# Refining a nanobody against a CSD domain-containing protein from *Pseudomonas*

The target is a CSD domain-containing protein from *Pseudomonas*, and the binder is a nanobody. Each chain is numbered sequentially from its first residue.

Target sequence: MSEAKVAKVKMFNTKLKAGFLDYEIDEDDVVLPSEAVGSLDLKNGDEVSFEVIKKGDKHHATNVKLK

Starting nanobody: QVQLQESGGGLVMTGGSLRLSCAVSGRTSDDLSSAWFRQAPGKEREFVSGMLKDVPVPYSADSVKDRFTISRDKTKNTVYLQMNSLKPEDTAVYYCAAGENIKVRKWMLQDVYEYWGQGTQVTVSS

Modelled complex:
Amino acid sequence: MSEAKVAKVKMFNTKLKAGFLDYEIDEDDVVLPSEAVGSLDLKNGDEVSFEVIKKGDKHHATNVKLK
Amino acid sequence: QVQLQESGGGLVMTGGSLRLSCAVSGRTSDDLSSAWFRQAPGKEREFVSGMLKDVPVPYSADSVKDRFTISRDKTKNTVYLQMNSLKPEDTAVYYCAAGENIKVRKWMLQDVYEYWGQGTQVTVSS
């Protein structure tokens, strides 16, 4: 059983290759950091599967795959 | 006691560029989330661009996306707003704002920011 989460990319910065996911934890959106994006060619509205880790006061996406 | 002081505003022609500065005192600027807001005459104050602490990605409002970029210089304890390709509709008083525990979903809301500068006027003419 996969416990990976699914959400759409939002507020994506194409220059930095980073943004946010429309997935809420504790009234906060999950951060989509550049290391998780890697070589993926993402844009706002793309749907991805991902896992979450906590970094400081924010949650970050890991193991990101385009659906 | 946190204090914010904007500078760098002025008159610029359409298509021109300006860089606004926000000097932060009383705290290290990377201990705070920072944002720029603007208010044109007769309009409500609106979010322009923000950079949250612990979030490696700055964000700008759609109306200024790809033209305005927020950044921070830790050695000068200063937050910047680089404004390129300026348009007359960018004319406004620009305010620097800061706060501590600002959530991603709420960082566009002026009410979550605890500290404010006095504002600097930017005027874009034809």

All structures and binding effects described here are computed predictions; nothing was measured in the laboratory.

## Step 1: W107→I

The first replacement exchanged the large aromatic W107, in the binder's CDR3, for the smaller, aliphatic I. Predicted binding was unchanged, so the starting design remained the reference. Neither version could be placed on the target with confidence, so there were no reliable contacts to explain the result.

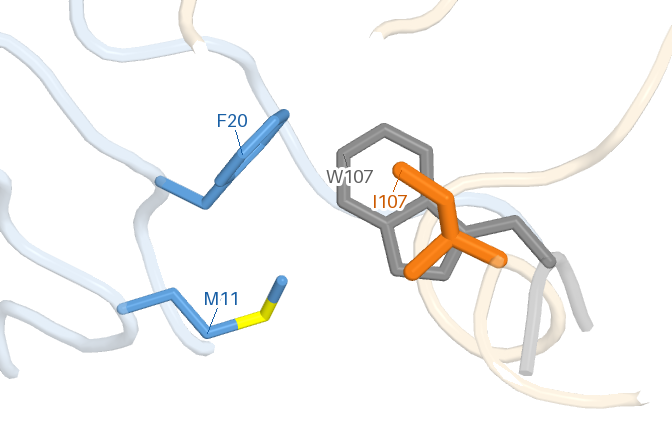
Close-up of W107→I, with target residues M11 and F20 drawn; the old side chain is gray, the new one orange and the target blue. Each close-up shows one of several predicted models, with close polar atoms joined by dashes; the description keeps to bonds found in a majority of the models.

## Step 2: P56→T

In CDR2, P56 gave way to T, which is similar in size but carries a polar hydroxyl. The replacement was predicted to be neutral, and the reference stayed as it was. The binding position was still uncertain with either residue, and no cause can be read from the model.

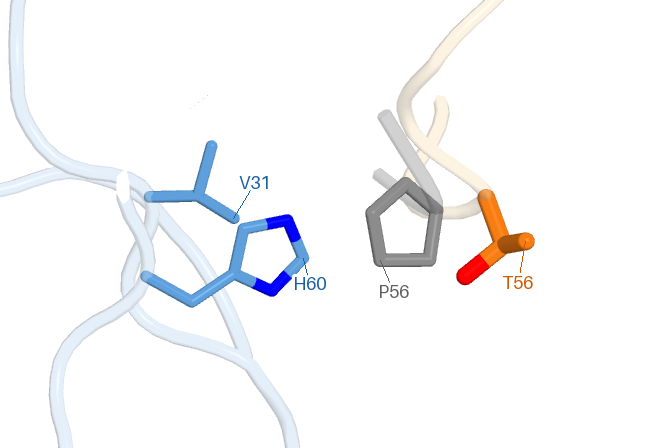
Close-up of P56→T, with target residues V31 and H60 drawn.

## Step 3: I102→L

I102 sits in CDR3. Replacing it with L kept the side chain aliphatic and the same size, changing only its shape. The computed binding did not move, and the reference was kept. Again, neither model was reliable enough to assign contacts.

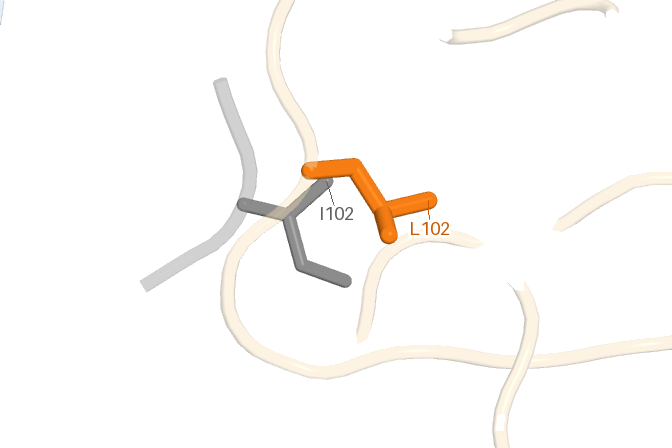
Close-up of I102→L, where no target residue is close enough to be drawn.

## Step 4: Y59→F

This CDR2 replacement removed the hydroxyl of Y59 while keeping its aromatic ring. Predicted affinity stayed level, so the reference did not change. Without a trustworthy binding position, the model could not show whether that hydroxyl had a role.

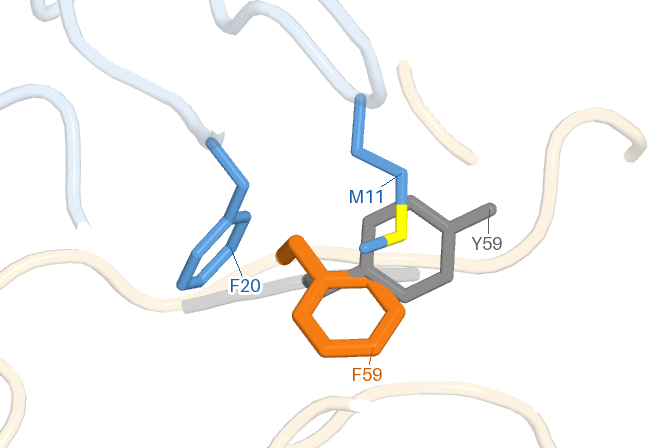
Close-up of Y59→F, with target residues M11 and F20 drawn.

## Step 5: V57→F

At V57, also in CDR2, a small aliphatic side chain became a large aromatic one. Predicted affinity increased greatly, and V57→F was carried forward into a new reference. The binder now had a confident position, in which F57 lay against the target's A18, G19, F20 and V31. A likely reason is that the broad, nonpolar ring covers more of this largely nonpolar patch than V could. The earlier V57 had no dependable contacts for comparison.

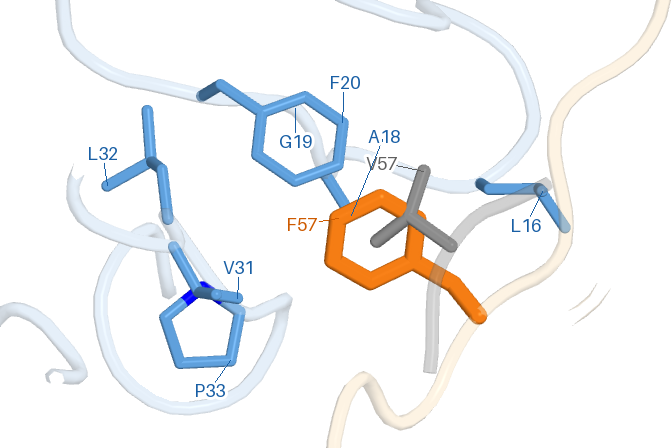
Close-up of V57→F, with target residues L16, A18, G19, F20, V31, L32 and P33 drawn.

## Step 6: V55→I

V55, two positions before F57 in CDR2, touched the target's F20, V31 and K58. Replacement with I added one carbon to the side chain. The modelled interface deteriorated, and V55 was retained. I55 still met the same three residues, so the contacts do not explain the loss; the extra bulk may fit poorly in a space that V already filled.

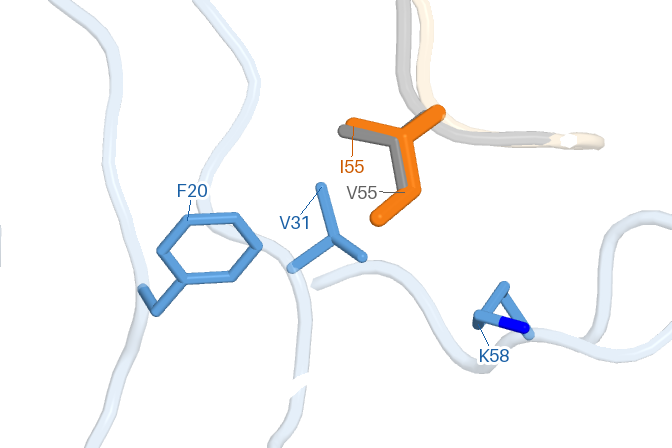
Close-up of V55→I, with target residues F20, V31 and K58 drawn.

## Step 7: I102→R/V104→L

Two CDR3 residues changed together: I102 became the long, positively charged R, and V104 became the larger L. The pair was predicted to be strongly deleterious, and the reference stood. Before the change, the backbone of I102 hydrogen-bonded to the target's K58, while V104 lay against F20, D28, D29 and K58 and its backbone hydrogen-bonded to D28. Afterwards the binder no longer had a confident position. Bringing R's positive charge near K58 may have contributed, but the two replacements were not tested separately here.

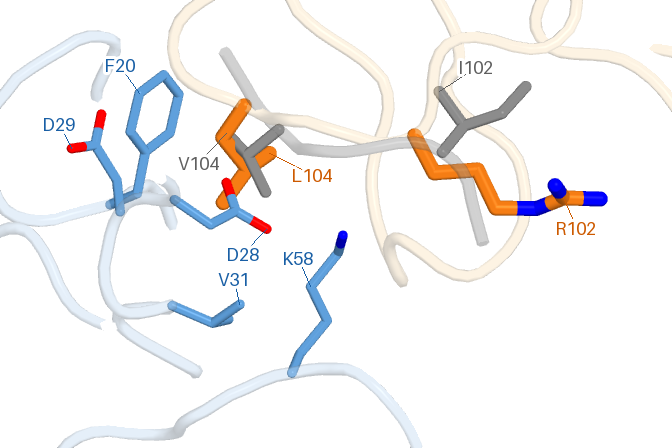
Close-up of I102→R/V104→L, with target residues F20, D28, D29, V31 and K58 drawn.

## Step 8: W107→F

Position 107 was revisited, this time with F, a smaller aromatic residue than W. Predicted binding improved, and F107 joined F57 in the new reference. W107 had touched the target's M11 and F20; F107 kept only M11. Elsewhere, the backbones of K53 and R105 gained hydrogen bonds to K58 and D28, and K103 formed a salt bridge with E27. The smaller ring may have let the binder settle into these polar contacts, which would outweigh the lost packing.

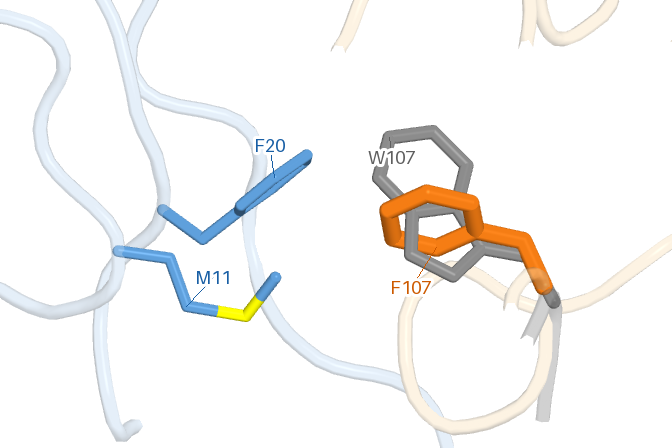
Close-up of W107→F, with target residues M11 and F20 drawn.

## Step 9: T28→S/V55→I

T28, in CDR1, became the slightly smaller S, while V55 again became I. Computed binding went down sharply, and neither replacement was kept. Residue 28 had no steady contact with the target in either form. I55 again touched F20, V31 and K58, but the backbone hydrogen bonds from K53 to K58 and from R105 to D28 disappeared. New contacts, including a salt bridge between R105 and the target's D22, did not compensate. This step alone cannot divide the loss between the two replacements.

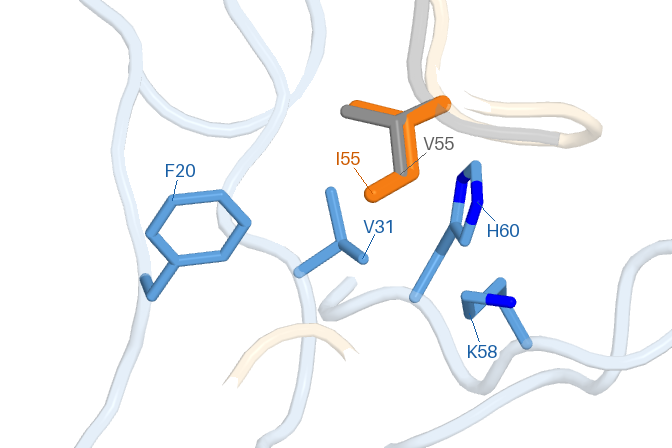
Close-up of V55→I, with target residues F20, V31, K58 and H60 drawn.

## Step 10: V55→I

The same CDR2 replacement was now made alone. It was predicted to be strongly deleterious, and V55 stayed in the reference. The side chain's own contacts were once more the same, while the same two backbone hydrogen bonds, K53 to K58 and R105 to D28, were missing. I's additional bulk may therefore do its harm indirectly, by shifting the loops around it. T28→S was not needed to produce a large loss.

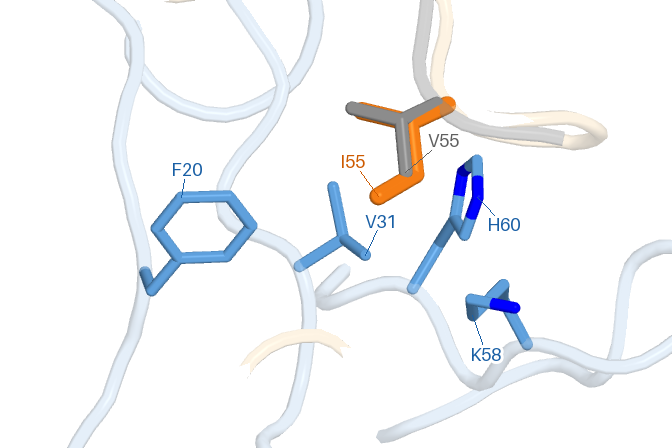
Close-up of V55→I, with target residues F20, V31, K58 and H60 drawn.

## Step 11: L52→F

L52, at the start of the CDR2 contact region, had no steady contact with the target. F was larger and aromatic. Predicted affinity decreased greatly, and the reference was unchanged. F52 did reach F20 and K58, yet D54 lost its packing on G56 and its backbone hydrogen bond to H60, and K53 lost its backbone bond to K58. The added bulk probably gained its own contacts at its neighbors' expense.

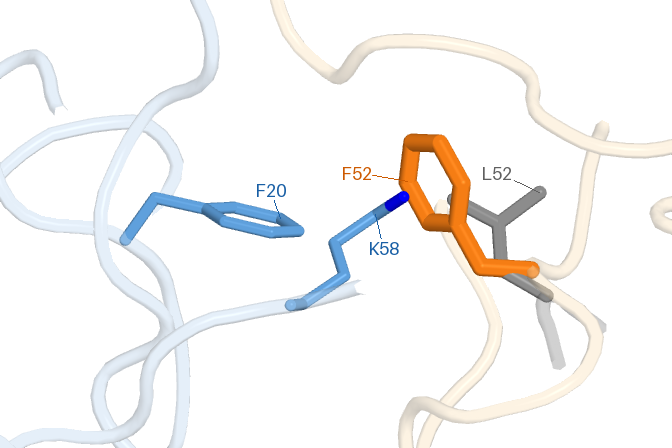
Close-up of L52→F, with target residues F20 and K58 drawn.

## Step 12: P58→V

P58, beside F57 in CDR2, rested against the target's L16. Its replacement, V, is also nonpolar. The modelled interface deteriorated badly, so P58 was kept. V58 lost the L16 contact and made a backbone hydrogen bond to N13 instead. D54 gained a salt bridge with K58 but lost its side-chain hydrogen bond to the backbone of D57. Since both residues are nonpolar, polarity does not account for the loss; the altered neighboring contacts are the better clue.

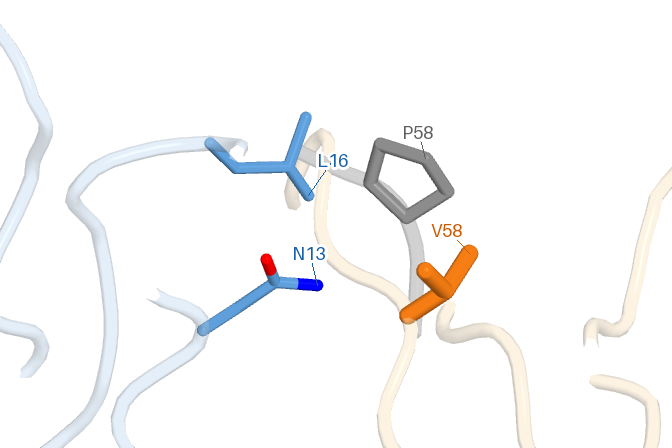
Close-up of P58→V, with target residues N13 and L16 drawn.

## Step 13: Y59→V/F107→V

Two aromatic residues, one in CDR2 and one in CDR3, were replaced together by the small aliphatic V. Predicted binding improved, and both replacements entered the reference. Y59 and F107 had each touched M11. V59 turned to F20 instead, while V107 made no steady contact. Less bulk around M11 may have suited the interface, but this step could not say which replacement mattered.

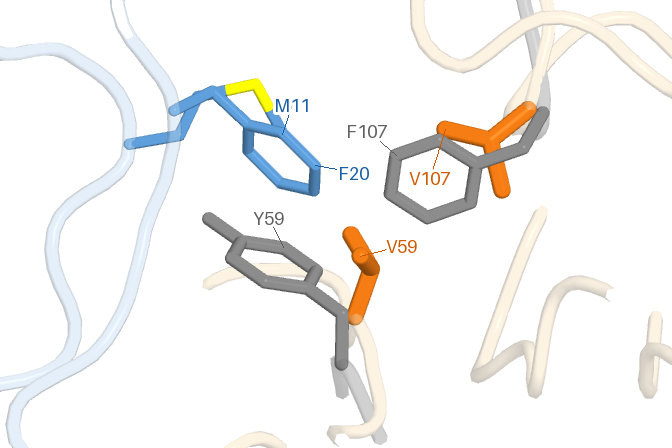
Close-up of Y59→V/F107→V, with target residues M11 and F20 drawn.

## Step 14: V59→Y

This replacement restored Y at position 59 while leaving V107 in place. It was predicted to be strongly deleterious, and V59 was retained. Y59 touched both M11 and F20, more than V59 did, but K53 lost its backbone hydrogen bond to K58 and K103 lost its salt bridge with E27. The larger, more polar side chain may have disturbed its surroundings. With V107 present, then, V was clearly favored over Y at position 59.

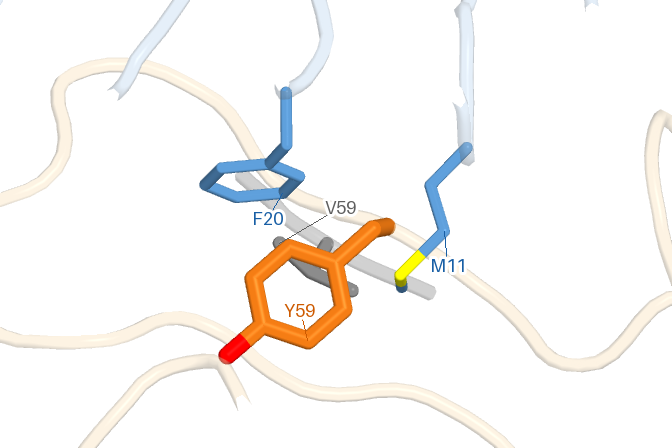
Close-up of V59→Y, with target residues M11 and F20 drawn.

## Step 15: R105→G

R105, in CDR3, packed on the target's E24, D28 and D29 and formed salt bridges with E24 and D29, though it also lay near the like-charged K10. G removed the whole side chain. Predicted binding was unchanged, and R105 stayed. G105 kept only a slight contact with D29. The nearby K10 may have offset some of R105's attraction to the acidic residues, and K53 gained a salt bridge with D57.

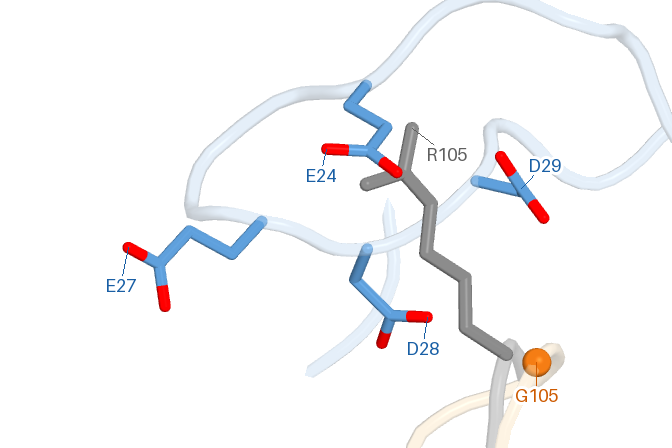
Close-up of R105→G, with target residues E24, E27, D28 and D29 drawn.

## Step 16: D54→K

In CDR2, the negative D54 was exchanged for the positive K. Computed binding went down, and D54 was kept. D54 had packed on the target's K55, G56 and K58, and its side chain had hydrogen-bonded to the backbone of D57. K54 lost that bond and the G56 contact, though its backbone still bonded to H60. Placing a positive charge beside K55 and K58 is a probable reason for the loss.

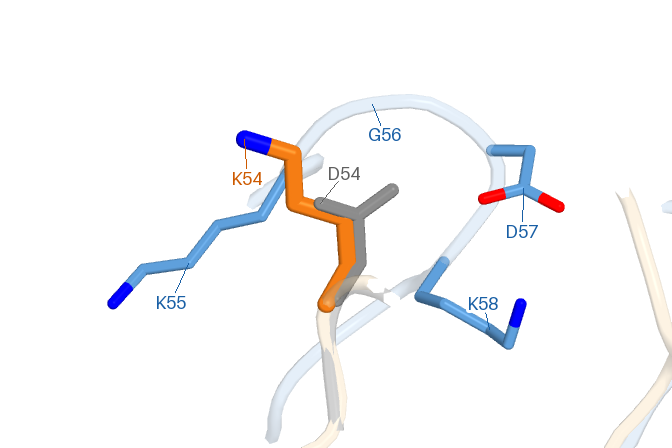
Close-up of D54→K, with target residues K55, G56, D57 and K58 drawn.

## Step 17: V55→I/K106→Y

V55→I returned alongside K106→Y, which put an aromatic side chain in place of a charged one in CDR3. Predicted affinity decreased greatly, and neither replacement was adopted. I55 lost its contact with V31, while residue 106 had no steady contact before or after. D54's side-chain hydrogen bond to the backbone of D57 also vanished. The loss agrees with the earlier results for I55, but any share due to Y106 remains unknown.

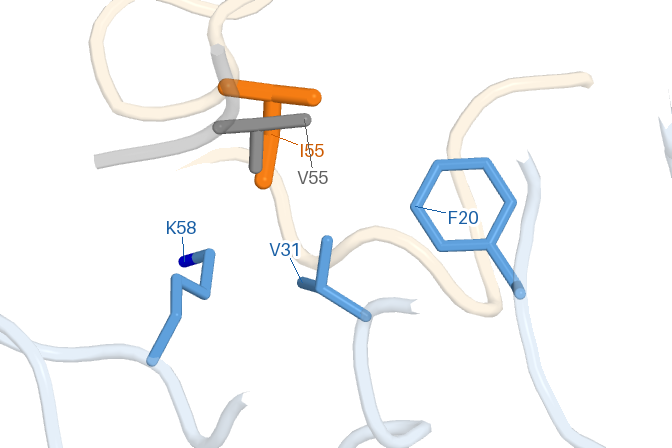
Close-up of V55→I, with target residues F20, V31 and K58 drawn.

## Step 18: R105→N

The last replacement put the shorter, uncharged N at position 105. It was predicted to be neutral, and the reference kept R105. N105 exchanged the salt bridges for hydrogen bonds to E24 and to the backbone of E27. These polar contacts may have made up for the lost charge, although G105 had also matched R105 with almost no contact.

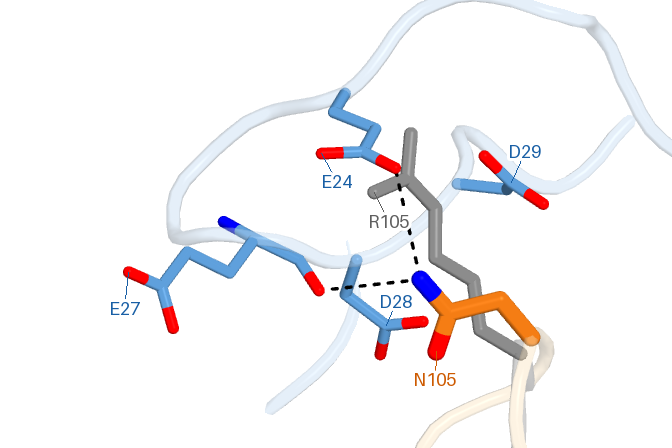
Close-up of R105→N, with target residues E24, E27, D28 and D29 drawn.

## The final design

The best design overall came from step 13. It carried V57→F, Y59→V and W107→V relative to the start, and its predicted binding was far better.

Final nanobody: QVQLQESGGGLVMTGGSLRLSCAVSGRTSDDLSSAWFRQAPGKEREFVSGMLKDVPFPVSADSVKDRFTISRDKTKNTVYLQMNSLKPEDTAVYYCAAGENIKVRKVMLQDVYEYWGQGTQVTVSS

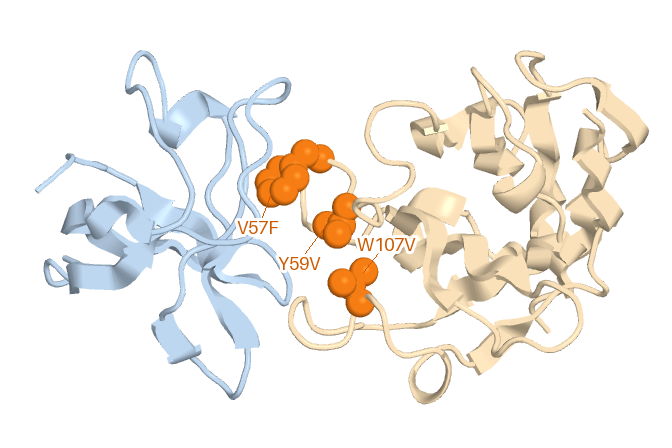
The whole final complex, with the target in pale blue, the binder in pale orange and the side chains that differ from the start shown as orange spheres.

## What this target wants from a binder

The predictions favor a CDR2 loop that presents nonpolar side chains of well-chosen size to the target's nonpolar patch. Position 57 wants a large aromatic: F57 covers A18, G19, F20, V31 and P33, and its arrival brought the first confident model. Position 55 wants V, since I was unfavorable in every test, alone or in company. Position 59 favors V over Y when V107 is present. P is preferred to V at 58, and L to F at 52, even though L52 makes no steady contact itself.

Charge matters at the edge of this patch. Position 54 favors the negative D near K55 and K58, and a positive K there should be avoided. In CDR3, K103 suits the acidic E27, though it was never varied. R105 looks well connected, yet G and N were predicted to do as well, so a rich set of contacts does not prove that a residue is important.

Some lessons stay open. At 107, F was favored over W, but the later change to V was tested only together with Y59→V. I102 and V104 both make contacts in the final model, and changing them together to R and L was harmful, with the blame undivided. The neutral results for T56 and L102 came before there was a confident model, so they say little about the final interface.

Above all, the predictions warn against adding bulk merely to gain contact. F52 and Y59 both touched more of the target and were still predicted to bind much less well.